# Substitutions in a minibinder against RecF

The target was the DNA replication and repair protein RecF from Trueperella.

Target sequence: MRLTKLQVKNWRNFHEIDFRLGQRLIIVGANATGKSNLLDVFRFLRDIASPQGGLSSAIENRGGLSTIRNLNARNFNNGHVEILVVMDDGGEEWTYNLAISRESSGLRRPTVAKEVVTRAGETILSRPNAADNADPVLLTQTHLEQIASNTKFRDVARFFEGIRYSHPSPQSIRHSSPTRTSSDAVGNGLIAEINATQERTRLARLKRIQAALQTAVPNFESLKLEIDKAGHPHLVAAFKNWRKNPANQLETEFSDGTLRLIALLWAVLSQPRSEGILLLEEPEISLNREIIQQLPSMIASVQRGKDMQVVMTSHSPDLLDDEGVASEEILVLTRGDENTQASLLSECSPESDFVDTGVLKSEAISNLINPRIGTGLVQAMQ

Starting binder: HHDDGLTDKDRARITLSFWKQAQAAYDEGTPEDREEVKQRLREALARYDFQPKFRALHHRMIAAL

All structures and binding effects described here were computed, and none was measured.

## L57->M

The substitution L57->M, in the binder's third helix, made computed binding go up. Leucine had packed against target F354, and methionine also reached target P350, perhaps through its longer, flexible chain. The pose shifted too: binder K53 and F54 gained packing around target D353, while R60 lost its salt bridge to that residue and K20 lost its hydrogen bond to the target's E363 backbone. This design became the current lead.

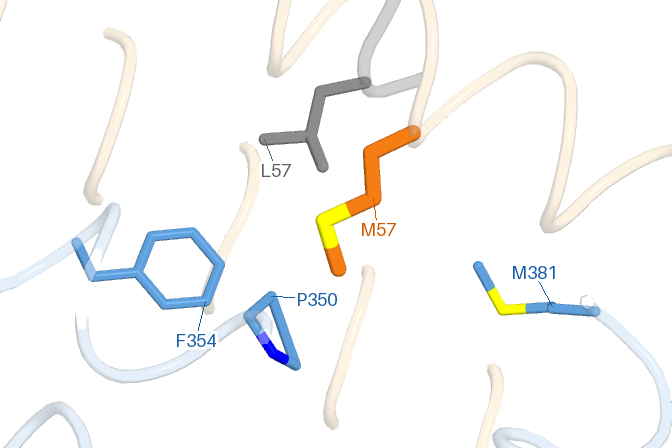
L57->M beside target P350, F354 and M381, with the old binder laid onto the new pose, the old side chain gray, the new one orange and target residues blue. Throughout, dashed lines are the polar contacts of just the one model drawn; some don't hold up in repeat predictions, and the text doesn't count them.

## A22->Q, M61->F and A64->Y

With A22->Q, M61->F and A64->Y, the design ranked far worse and was dropped. The original residues had lain near target L377, M381 and A380, respectively. Larger side chains may have crowded this hydrophobic patch, but no reliable pose emerged to show it.

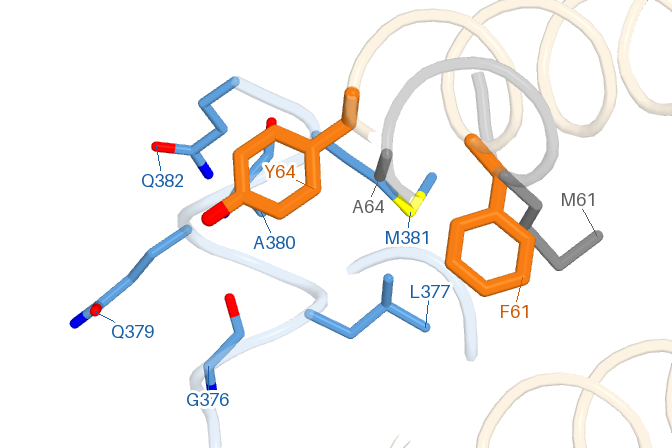
A64->Y and M61->F near target L377, A380 and M381, with the variant laid onto the earlier design's pose.

## A12->G, T15->A and E28->Q

Computed binding went up with A12->G, T15->A and E28->Q, all in the first helix. G12 only grazed target F354, T357 and V359, and A15 kept threonine's packing on F354. Q28 donated a hydrogen bond to the target's R372 backbone, where glutamate had made no lasting contact, and binder K20 regained its bond to target E363. Smaller side chains may have let the helix settle, although no substitution was tested alone. All three entered the current lead.

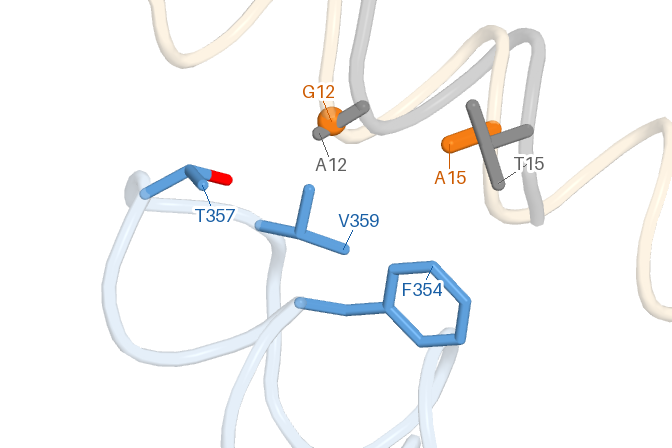
A12->G and T15->A beside target F354, T357 and V359.

## Y26->F and M57->L

Combining Y26->F with the reversion M57->L gave a design that ranked better. F26, in the first helix, covered target G376, L377 and A380 as tyrosine had, and this nonpolar surface plausibly had little use for a hydroxyl. L57 kept target P350 and F354 and added M381, so methionine was not required to reach P350. The pair was carried forward.

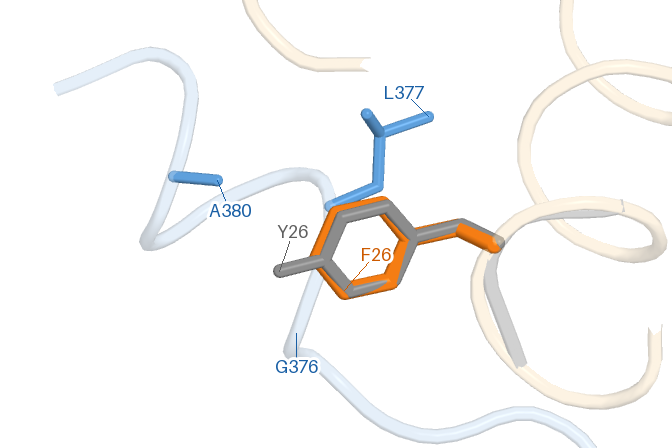
Y26->F against target G376, L377 and A380.

## K9->N, L16->H and F54->V

Computed binding fell steeply with K9->N, L16->H and F54->V, and the current lead stood. N9 still met target G358. H16 put a polar ring against target F354 and exchanged target A364 for V359. In the third helix, V54 barely reached target T357, whereas phenylalanine had covered D353, F354 and T357. Binder K20 also lost both hydrogen bonds. Poorer hydrophobic packing around F354 was a likely cause.

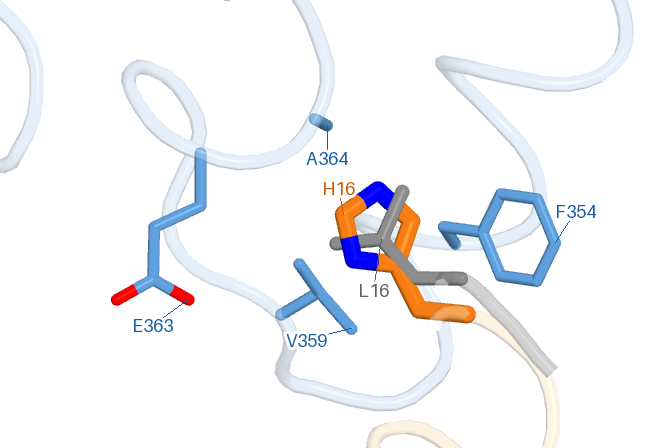
L16->H among target F354, V359, E363 and A364.

## A15->K, L16->F and F54->Y

The design carrying A15->K, L16->F and F54->Y ranked far worse and was discarded. All three original residues had packed on target F354. Added bulk and charge may have overfilled that site, though the complex was too uncertain for new contacts to be assigned.

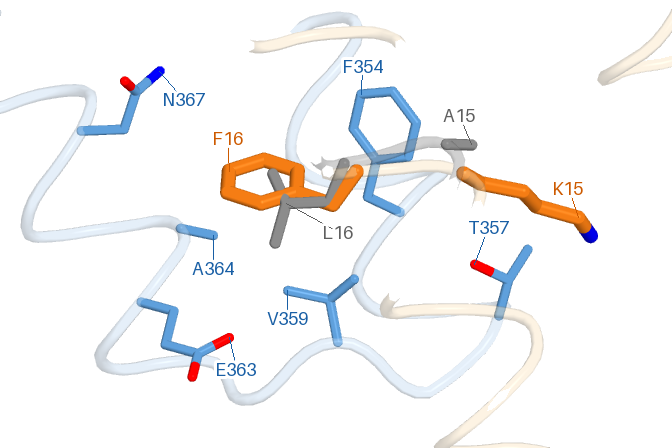
L16->F and A15->K near target F354, V359 and E363.

## F18->L and Q51->E

Together, F18->L and Q51->E sent computed binding sharply down, and neither was kept. Position 18, in the first helix, made no steady contact with either side chain, while loop position 51 lost a slight touch on target T357. The pose moved, separating binder A15, L16 and W19 from target F354, A364 and L377, respectively, despite gains near target D353 and T357. The contacts did not reveal what drove the movement.

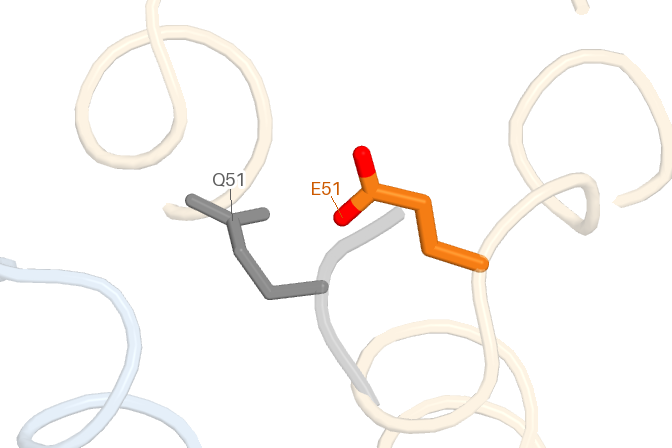
Q51->E, with the old binder laid onto the new pose and no target residue close enough to draw.

## K9->N and F54->W

Pairing K9->N with F54->W ranked far worse, leaving the current lead unchanged. N9 only brushed target G358, on which lysine had packed. W54 kept target D353 and F354 but lost T357, and its binder neighbors K53 and L57 lost packing on D353 and F354, respectively. The larger ring may have disturbed the third helix, although N9 could also have contributed.

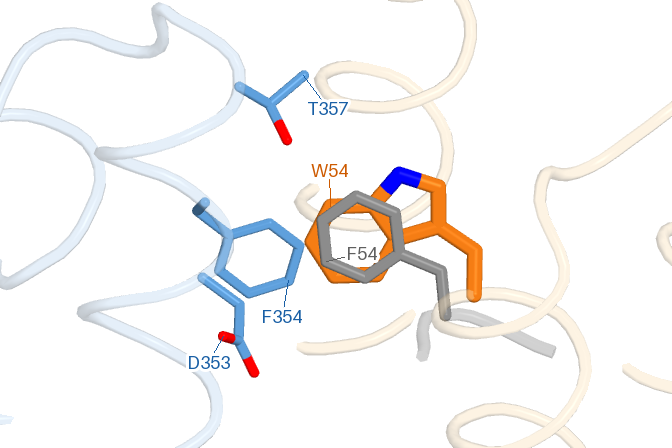
F54->W beside target D353, F354 and T357.

## A24->Q and A64->I

Computed binding went down with A24->Q and A64->I, so both were set aside. Q24 gained a faint contact with target I373, while binder Q23 lost its packing there. I64, near the end of the third helix, added target L377 to alanine's contacts with A380 and M381. Binder W19 and R60 even gained hydrogen bonds, so the contacts did not readily explain the decline.

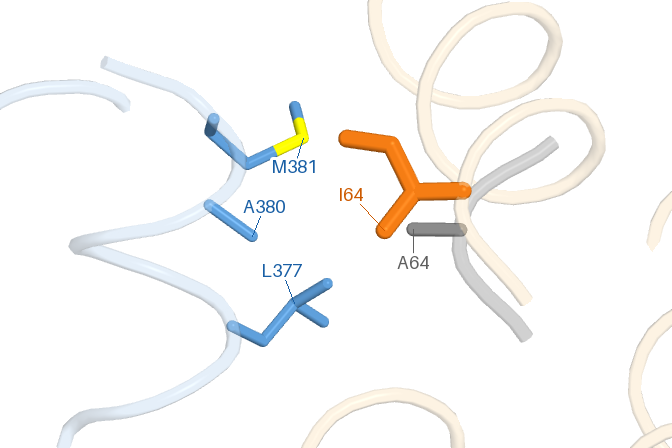
A64->I against target L377, A380 and M381.

## D10->E, A15->S and D49->P

A design with D10->E, A15->S and D49->P ranked far worse and was not retained. Of the original residues, only A15 had steadily touched the target, at F354. Serine might have suited that ring less well, or proline might have strained the binder's loop, but no dependable pose was available to check either idea.

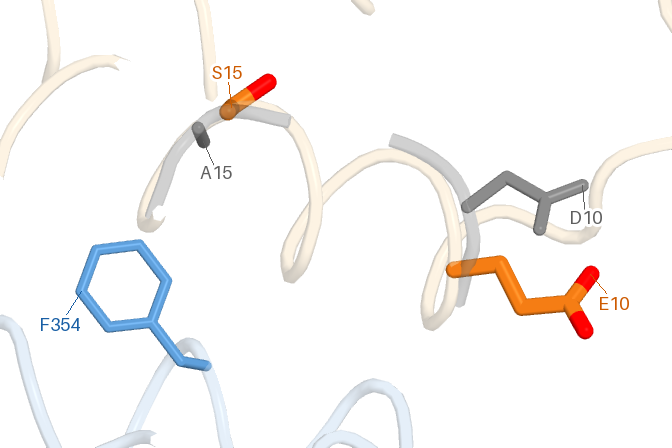
A15->S and D10->E, with target F354 drawn and the variant laid onto the earlier design's pose.

## K20->N, F26->Q and F54->Y

Computed binding dropped greatly with K20->N, F26->Q and F54->Y, and the current lead stayed. The shorter N20 bonded to target N367 in place of E363 and S366. Q26 lost the whole nonpolar patch that phenylalanine had covered, and binder W19 came away from target L377 and V378. Y54 added hydrogen bonds to target T357 and the backbone of D353 and F354, but these apparently could not offset the losses.

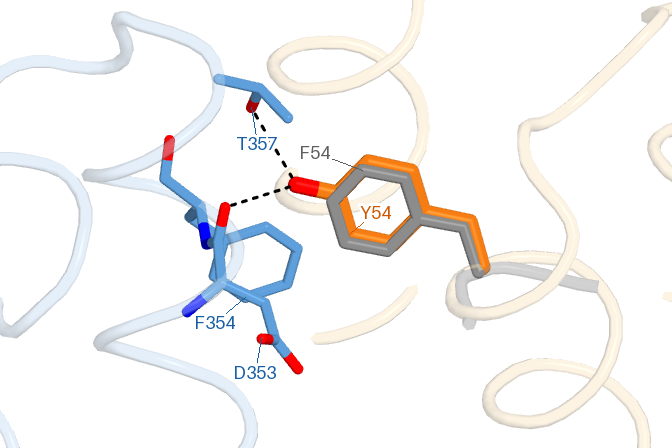
F54->Y beside target D353, F354 and T357.

## D10->E

On its own, D10->E ranked far worse and was rejected. Neither acidic residue made steady contact from this first-helix position, yet the pose shifted. Binder A15 left target F354, and W19 left target L377 and V378, while contacts formed at target D353 and T357. The effect of one extra methylene was presumably indirect.

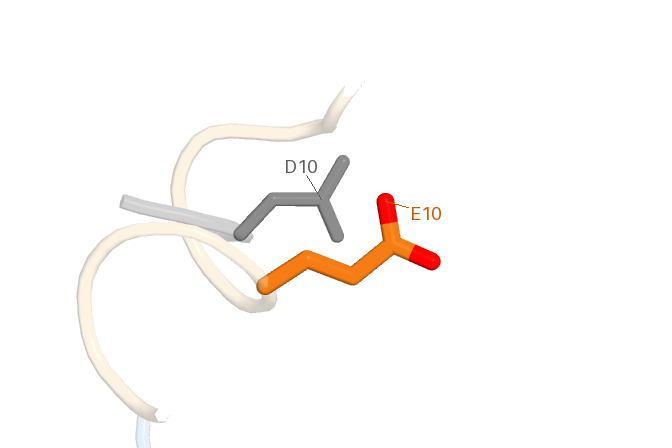
D10->E, with no target residue close enough to draw.

## K9->Y and A22->F

The substitutions K9->Y and A22->F brought computed binding down and were not adopted. Y9 added target V359 to the contact with G358, but F22 lost alanine's light touch on target L377. Binder W19 again left target L377 and V378, and F26 left target G376, suggesting that bulk at position 22 may have displaced its neighbors.

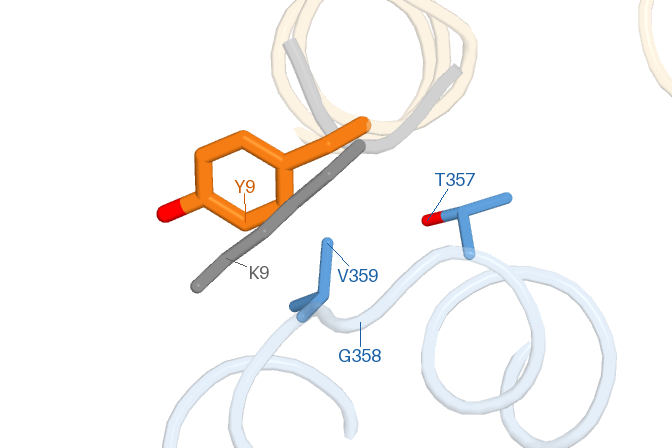
K9->Y beside target T357, G358 and V359.

## A22->V and D27->K

With A22->V and D27->K the design ranked far worse, and the current lead held. V22 packed more fully on target L377. However, D27 had packed on target I373 and G374 and hydrogen-bonded to the G374 backbone, whereas K27 merely grazed target R372. Binder K20 and Q28 also lost backbone hydrogen bonds. Lysine cannot accept a hydrogen bond as aspartate does, and its charge may have been unwelcome near the arginine.

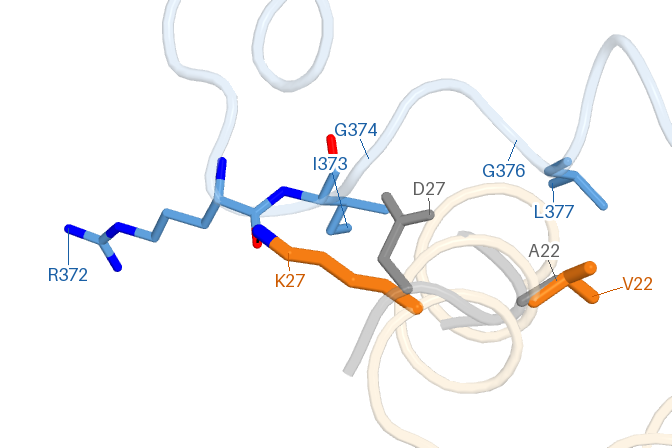
D27->K and A22->V near target R372, I373, G374 and L377.

## D10->E, F18->L and H58->F

Computed binding went up with D10->E, F18->L and H58->F, and this became the current lead. None of these positions steadily contacted the target before or after. Binder K9 gained a backbone hydrogen bond with target T357, but that bond had also appeared in designs that ranked far worse. Since D10->E had been harmful alone, its effect seemed to depend on its partners. Altered packing within the binder, perhaps between L18 and third-helix F58, was one untested explanation.

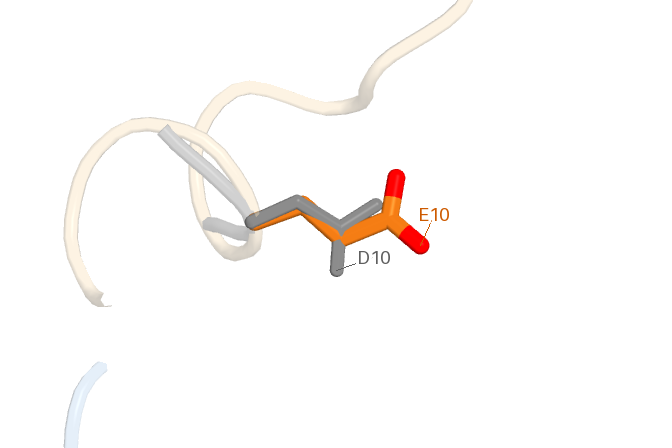
D10->E in this design, with no target residue near enough to be shown.

## What the predictions favor

That last design was the best overall and ranked far better than the start, with a confidently predicted interface. It carried D10->E, A12->G, T15->A, F18->L, Y26->F, E28->Q and H58->F.

Final binder: HHDDGLTDKERGRIALSLWKQAQAAFDQGTPEDREEVKQRLREALARYDFQPKFRALFHRMIAAL

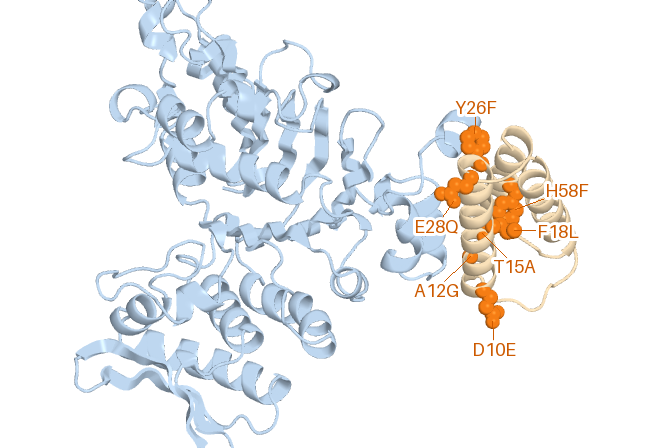
The final complex, with the target pale blue, the binder pale orange and side chains that differ from the start as orange spheres.

The predictions favored a close hydrophobic fit around target F354, supplied by small A15, aliphatic L16 and L57, and aromatic W19 and F54. Binder W19 also reached the target's nonpolar stretch from L377 to M381, which F26, M61 and A64 helped to cover. Polar contacts bordered this core: binder R13 and K53 formed salt bridges with target E363 and D353, K20 donated hydrogen bonds to target E363 and S366, Q23 bonded to target N367, and D27 to the target's G374 backbone.

Designs ranked worse when they enlarged binder positions 22 or 64, replaced L16 or F54, shortened K20, made position 26 polar or reversed the charge at 27, although each change came with others. The predictions therefore favored preserving the snug core and its polar rim over adding bulk, and judging substitutions outside the interface in combination.